Our target is PilF, a type IV pilus assembly protein, with this sequence: MPKPGTEGSSVHRKLPKVKRVQTDDERVDEDLKVAKFYMRDDNLPGAYLRAQDAVKTQPDYSAAHYALAEIAQKMKKKDEAIAEFQTYLKLDPDGERAKEAHKALDQLK

We start from this 70-residue minibinder: PESPAERAERIRQLKARLEEIAERLAAAPEGERRRLAAEFRQVFAALDQIIQRNGLRIPRPYSQILMSLQ

Predicted structure:
């Protein structure tokens, strides 16, 4: 008797009765809030992974880039911090953090 | 390096511990909540690090509990 489940794609992704899948907006919001919490606890690797996921999930969301830049800067990842601050300013030149992003770039360069 | 079976067991154990702490937090007096909150944060971060590298997510209710501890 063959093993019907050996081919993954149809092995029965169960649709019914599962809870709603998290939207990209919800995922990114959670990522950034958890990252902020990790930053308060000085868990830079955890914060970095969460901010990276936020940027990957919504690459045109300026707040995600600012968070990643700030975390990268604290981790001494200079080139990444510069790139992410620059991306923030490209996406949101008059944004809430624009002055801080410019100041951070001046300090990193 | 950790085998996939060992990682799955460690994830299961961390998940079970996280669930137990969450239940205790719901009923805890104020003094005990601080200790339980510290344990919750430690277990949450340990689980999150393992499962996020594998593309998985801690269920949202536990992330909401984490946020409430601030």

The site is mostly helical. The target offers a hydrophobic patch of V34, F37 and Y38, with L49 nearby, among the acids E30, D31, D41 and D53 and the bases R27, K33, R40 and R50. The binder meets it with helix 2, helix 3 and the loop between them. Every structure and binding effect we discuss is computed, and none is measured.

Round one is S63H, in binder helix 3, where the serine rests against target E30 and hydrogen bonds to it. Predicted affinity is essentially unchanged, so we keep the starting design. Histidine still touches E30 but loses the hydrogen bond, while binder D48 gains packing against target Y38. The two changes may offset each other.

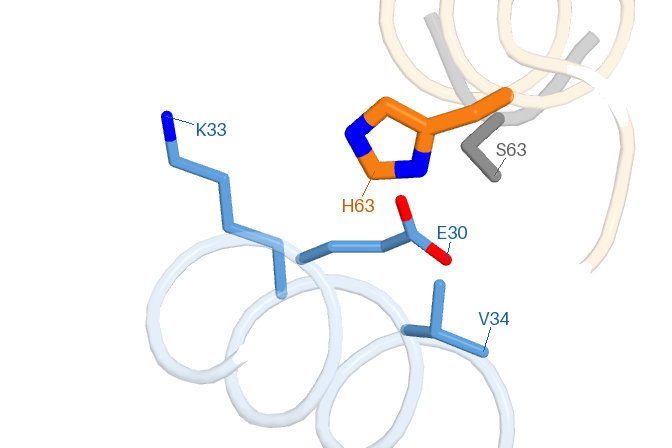
S63H near target E30, K33 and V34, with the old side chain gray, the new one orange and target residues blue. The close-ups each come from a single predicted structure, whose polar contacts are dashed; the description keeps to bonds found in a majority of the models.

Round two is A45E/L66H. A45, in helix 2, sits against target Y38, and L66, in helix 3, against target V34 and F37. The variant is a far poorer predicted binder. It has no reliable placement on the target, so we cannot read its contacts. Either substitution could be responsible, since both bring polar groups to a hydrophobic patch.

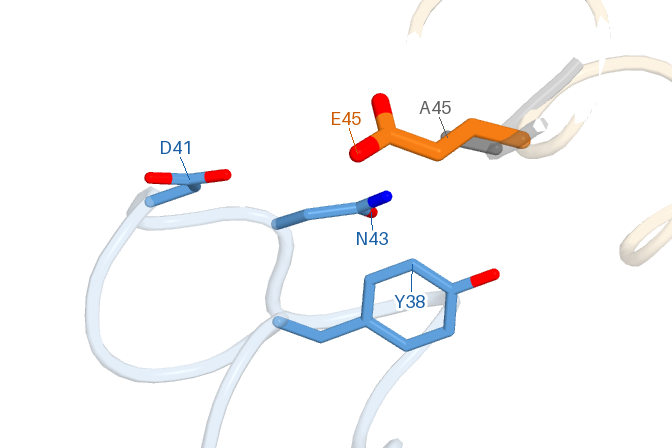
A45E with target Y38, D41 and N43.

In round three, A45D alone replaces that alanine beside target Y38. Predicted affinity decreases sharply. The aspartate hydrogen bonds to target N43 but gives up Y38. Binder R57 also loses its salt bridge to target E30, and binder L66 its contact with target V34. A larger, charged group here seems to disturb the wider interface.

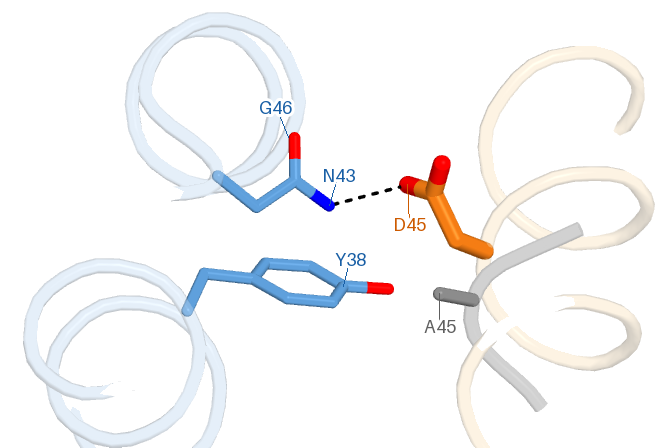
A45D with target Y38, N43 and G46.

Round four brings S63T/Q64D to helix 3. S63 hydrogen bonds to target E30, while Q64 has no lasting target contact. The pair is predicted to bind more tightly and becomes the best design so far. Threonine keeps both the hydrogen bond and the packing with E30, and D64 finds no partner. The extra methyl group or the new charge might help, but the contacts do not explain the gain.

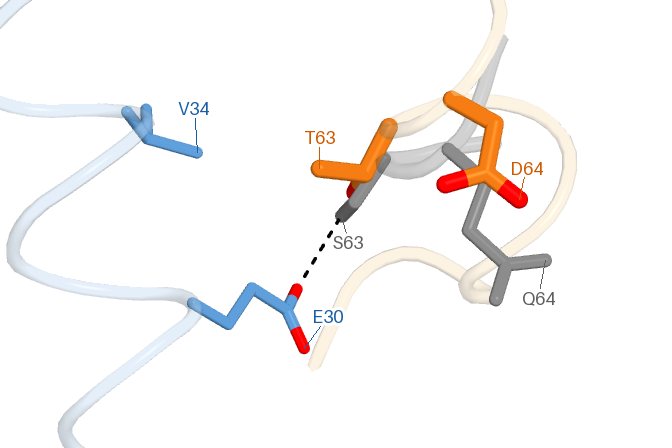
S63T/Q64D beside target E30 and V34.

Round five, E2M, changes a loop residue near the binder's N terminus that does not engage the target. Predicted affinity stays about level, and we retain E2. Methionine makes no steady contact either, so the position is probably too remote to matter much.

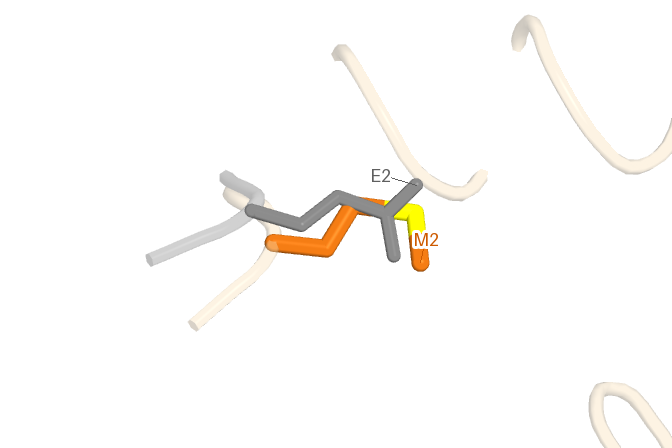
E2M, with the old binder laid onto the new pose and no target residue near enough to draw.

With round six, A45K puts a positive charge in place of the alanine touching target Y38. This design is expected to be a much weaker binder. Lysine packs against target Y38 and N43 and forms a salt bridge with target D41. However, binder R41 loses its own bridge to D41, and binder F44 loses Y38. Since both charges fare badly at position 45, the likely problem is size.

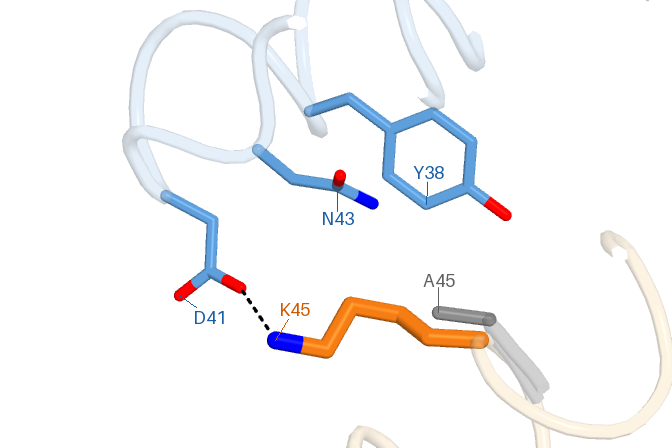
A45K among target Y38, D41 and N43.

Round seven is A45Q/D48G, both in helix 2. A45 touches target Y38, while D48 hydrogen bonds to that tyrosine and forms a salt bridge with target R50. Predicted affinity decreases steeply, and no dependable complex emerges. Glutamine may crowd the interface, and glycine removes the carboxylate and can loosen a helix. We cannot separate those effects.

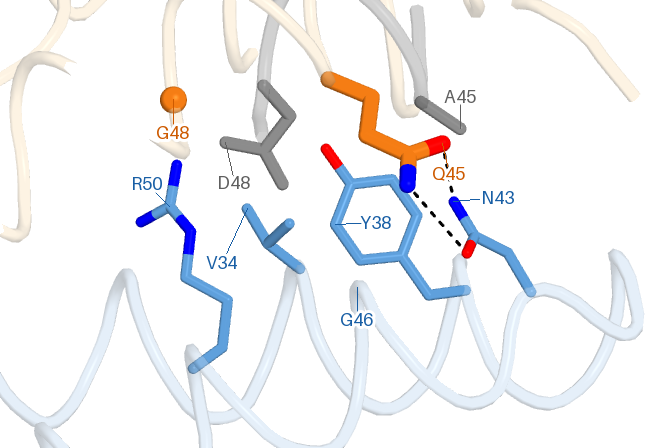
A45Q/D48G with target V34, Y38, N43, G46 and R50.

Round eight tries Q52M/S68A. Q52, in helix 2, lies against target L49 and hydrogen bonds to its backbone and to target R50. S68, in helix 3, has no steady partner. The result is a better predicted binder, and we carry both substitutions forward. Methionine trades the hydrogen bonds for packing against target R50 and D53, while A68 stays out of contact. A flexible, nonpolar chain may suit the carbon portions of those charged residues, though alanine could also help by stabilizing its helix.

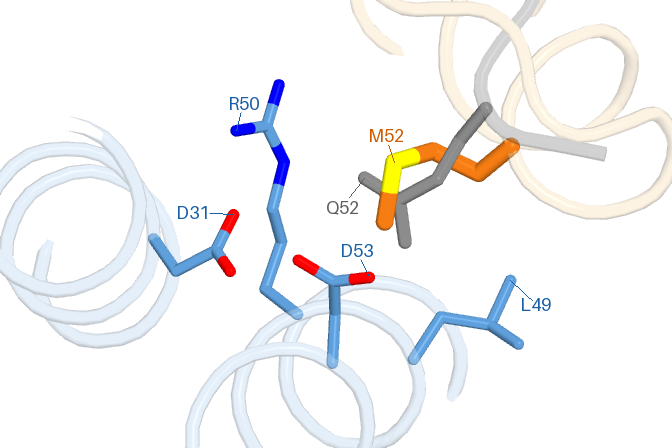
Q52M with target D31, L49, R50 and D53.

In round nine, G55I/T63S changes a loop glycine with no regular target contact and the threonine bonded to target E30. The variant is predicted to bind far more weakly, and its position on the target is uncertain. Serine already served at 63 in the starting design, so suspicion falls on G55I. The loop may need a backbone shape that glycine adopts easily and isoleucine resists.

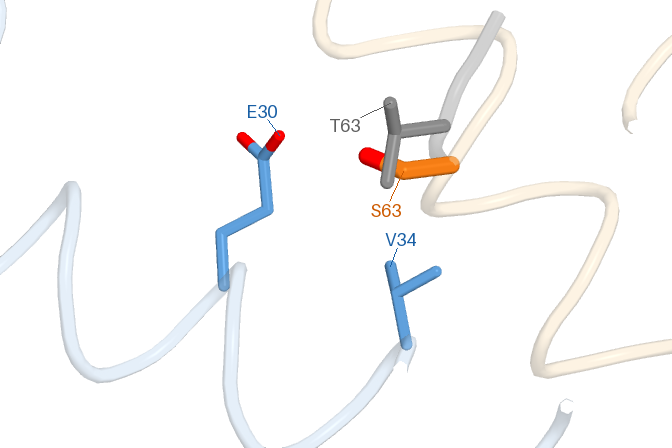
T63S beside target E30 and V34.

Round ten is I58F/L66V. I58, in the loop, only grazes target E30, and L66 leans on target F37. We get a much poorer predicted binder. Valine still reaches F37 and phenylalanine finds no steady partner, but the binder shifts, and its R57 loses the salt bridges to target E30 and D31. Either a bulkier loop residue or a shorter helix contact could plausibly cause that movement.

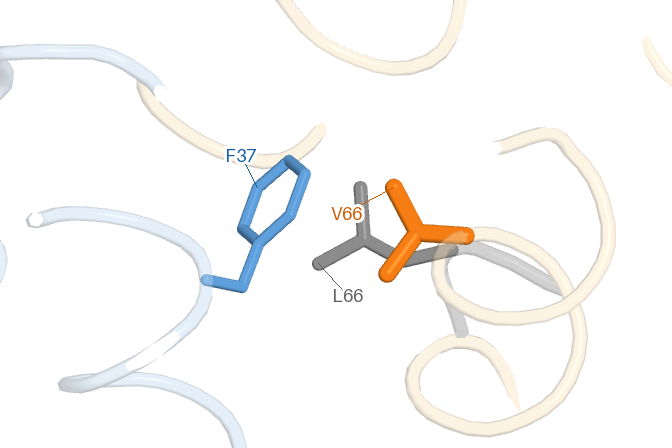
L66V against target F37.

Round eleven makes Q49Y/R57Y. Binder Q49, in helix 2, brushes target P45 and L49. R57, in the loop, forms salt bridges with target E30, D31 and D53, hydrogen bonds to Q22 and packs against R27. Predicted affinity decreases. Y49 sits more fully against P45 and L49, and Y57 packs and hydrogen bonds with R27, but the salt bridges are gone. Their loss probably outweighs the added packing.

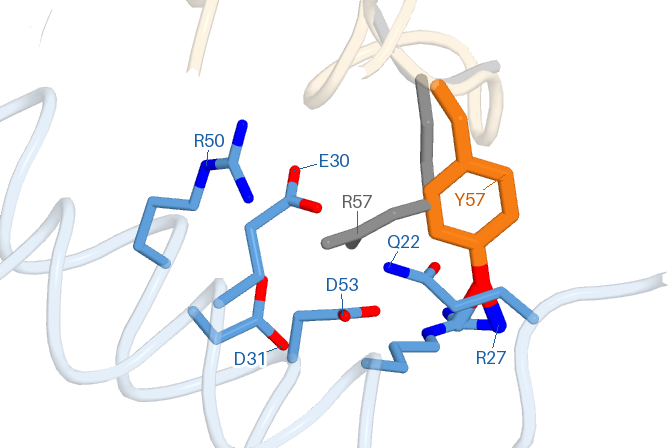
R57Y among target Q22, R27, E30, D31, R50 and D53.

For round twelve we have R41M/M52N in helix 2. In the best design so far, R41 lies against target F37, and M52 against target R50 and D53. The pair is expected to be a far weaker binder. M41 keeps the F37 contact, whereas N52 scarcely reaches target L49 and R50. Asparagine may be too short, although removing a positive charge near target D41 could also contribute.

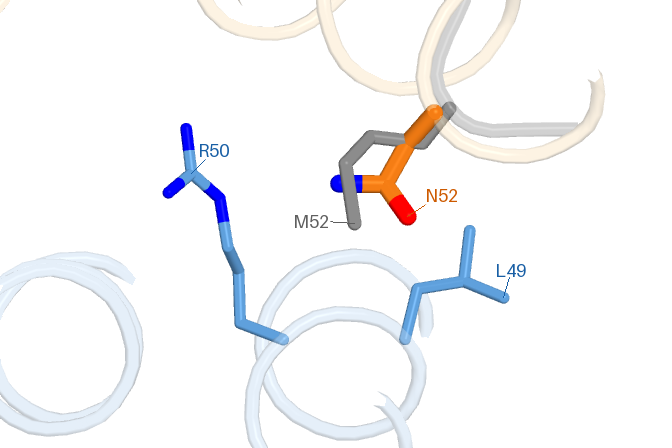
M52N near target L49 and R50, with the old binder laid onto the new pose.

Round thirteen, D48N/L66F, replaces the aspartate linking target Y38 and R50, and the leucine on target F37. There is a large decrease in predicted affinity, with no trustworthy pose to inspect. Asparagine has nearly the shape of aspartate but lacks the charge for a salt bridge, and phenylalanine might crowd F37. Either could account for the result.

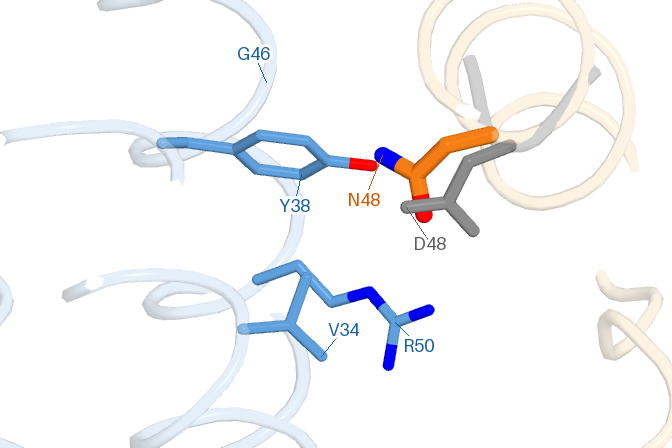
D48N with target V34, Y38, G46 and R50, the variant laid onto the earlier design's pose.

Round fourteen is R57A alone, trimming the loop arginine that pairs with target E30, D31 and D53. This variant is predicted to bind more weakly. Alanine holds no steady contact with the target. The arginine sits close to the like charges of target R27 and R50, but its favorable interactions evidently more than cover that repulsion.

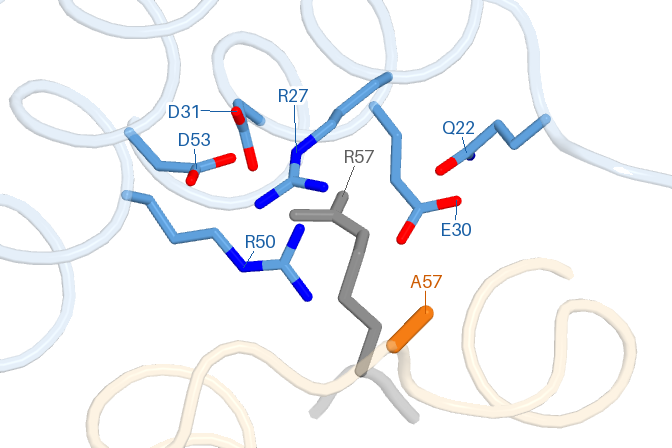
R57A among target Q22, R27, E30, D31, R50 and D53.

In round fifteen, D48S/Q49A shortens two neighbors in helix 2. D48 bonds to target Y38 and R50, and Q49 lightly touches target P45 and L49. The design is a far poorer predicted binder, and its bound arrangement is unresolved. Since Q49 makes so little contact, losing the carboxylate is the likelier cause, though the pair does not isolate it.

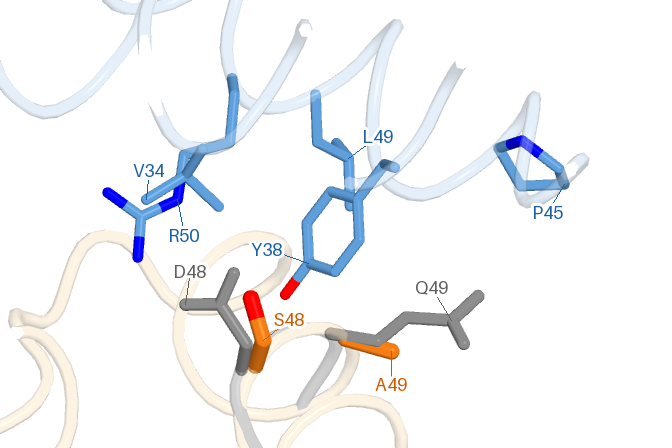
D48S/Q49A with target Y38, P45, L49 and R50, the variant laid onto the earlier design's pose.

Round sixteen combines A45R/T63E, changing the alanine on target Y38 and the threonine bonded to target E30. We expect a much weaker binder from this prediction. No convincing pose is found, so we reason from chemistry: arginine is probably too large for position 45, and glutamate would put a negative charge beside E30.

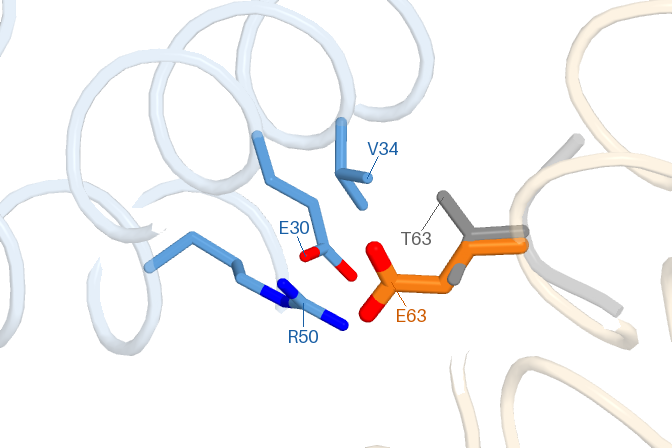
T63E with target E30, V34 and R50, the variant laid onto the earlier design's pose.

Round seventeen is I51L, at a helix 2 position with no persistent target contact. Predicted affinity increases, and this becomes the best design so far. Leucine does not engage the target either, so direct contacts offer no explanation. It generally suits helices better than isoleucine does, and it may improve the binder's internal packing.

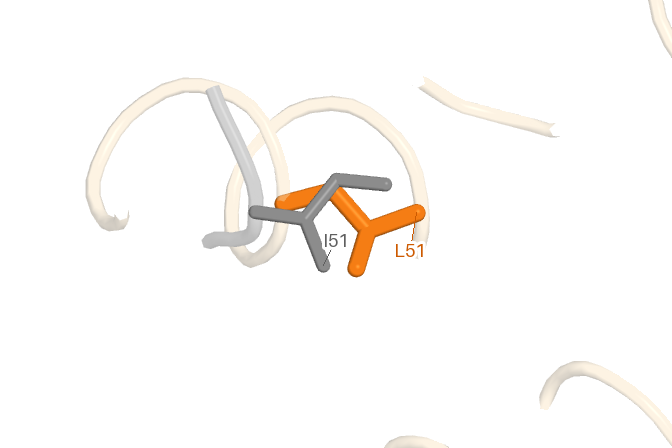
I51L, with no target residue near enough to draw.

Round eighteen is M52R/I58H. M52 now packs against target L49, R50 and D53, while I58 skims target E30 and R50. The variant is predicted to bind much more weakly and cannot be placed with confidence. Arginine at 52 may be repelled by R50, and histidine may unsettle the loop that presents binder R57.

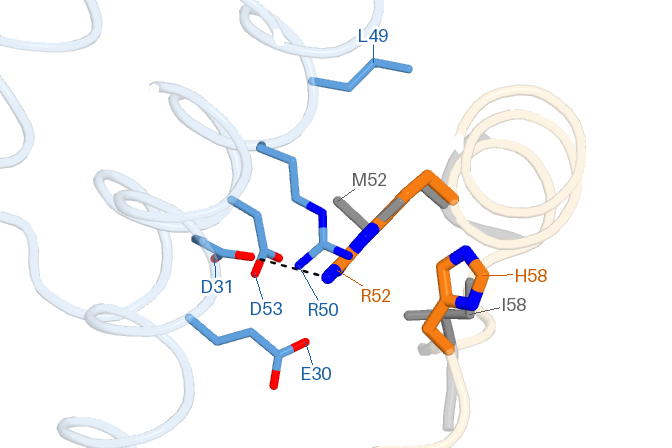
M52R/I58H with target E30, D31, L49, R50 and D53.

The best design overall is therefore the one from round seventeen, carrying I51L/Q52M/S63T/Q64D/S68A. It is a far better predicted binder than the start, and its interface is modelled with confidence.

Here is its sequence: PESPAERAERIRQLKARLEEIAERLAAAPEGERRRLAAEFRQVFAALDQILMRNGLRIPRPYTDILMALQ

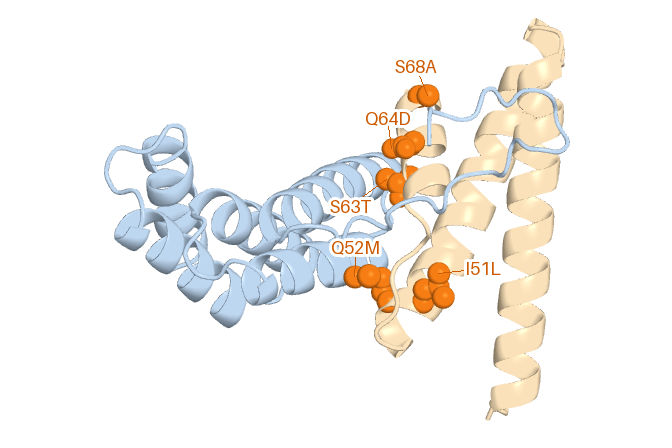
The whole final complex, with the target pale blue, the binder pale orange and side chains that differ from the start as orange spheres.

So what does this target want? Around target Y38, the predictions favor binder F44, a small alanine at 45, and an aspartate at 48 that also pairs with target R50. At binder position 52 they favor a long, uncharged side chain, with methionine lying across target L49, R50 and D53. The evidence for 48 and 52 comes only from paired substitutions. In the loop, they favor arginine at 57 facing the target's cluster of acids.

In helix 3, the favored design places threonine at 63 against target E30, leucine at 66 on target F37, and methionine at 67 on target K33 and V34. Binder R41 and Q70 also flank F37, bonding to target D41 and R40 respectively. Away from direct contact, leucine is preferred to isoleucine at 51.

Above all, the predictions argue against enlarging position 45, even when that creates a new hydrogen bond or salt bridge, and against removing R57. More tentatively, they warn against losing the charge at 48, putting a short or positive side chain at 52, and replacing G55, I58 or L66.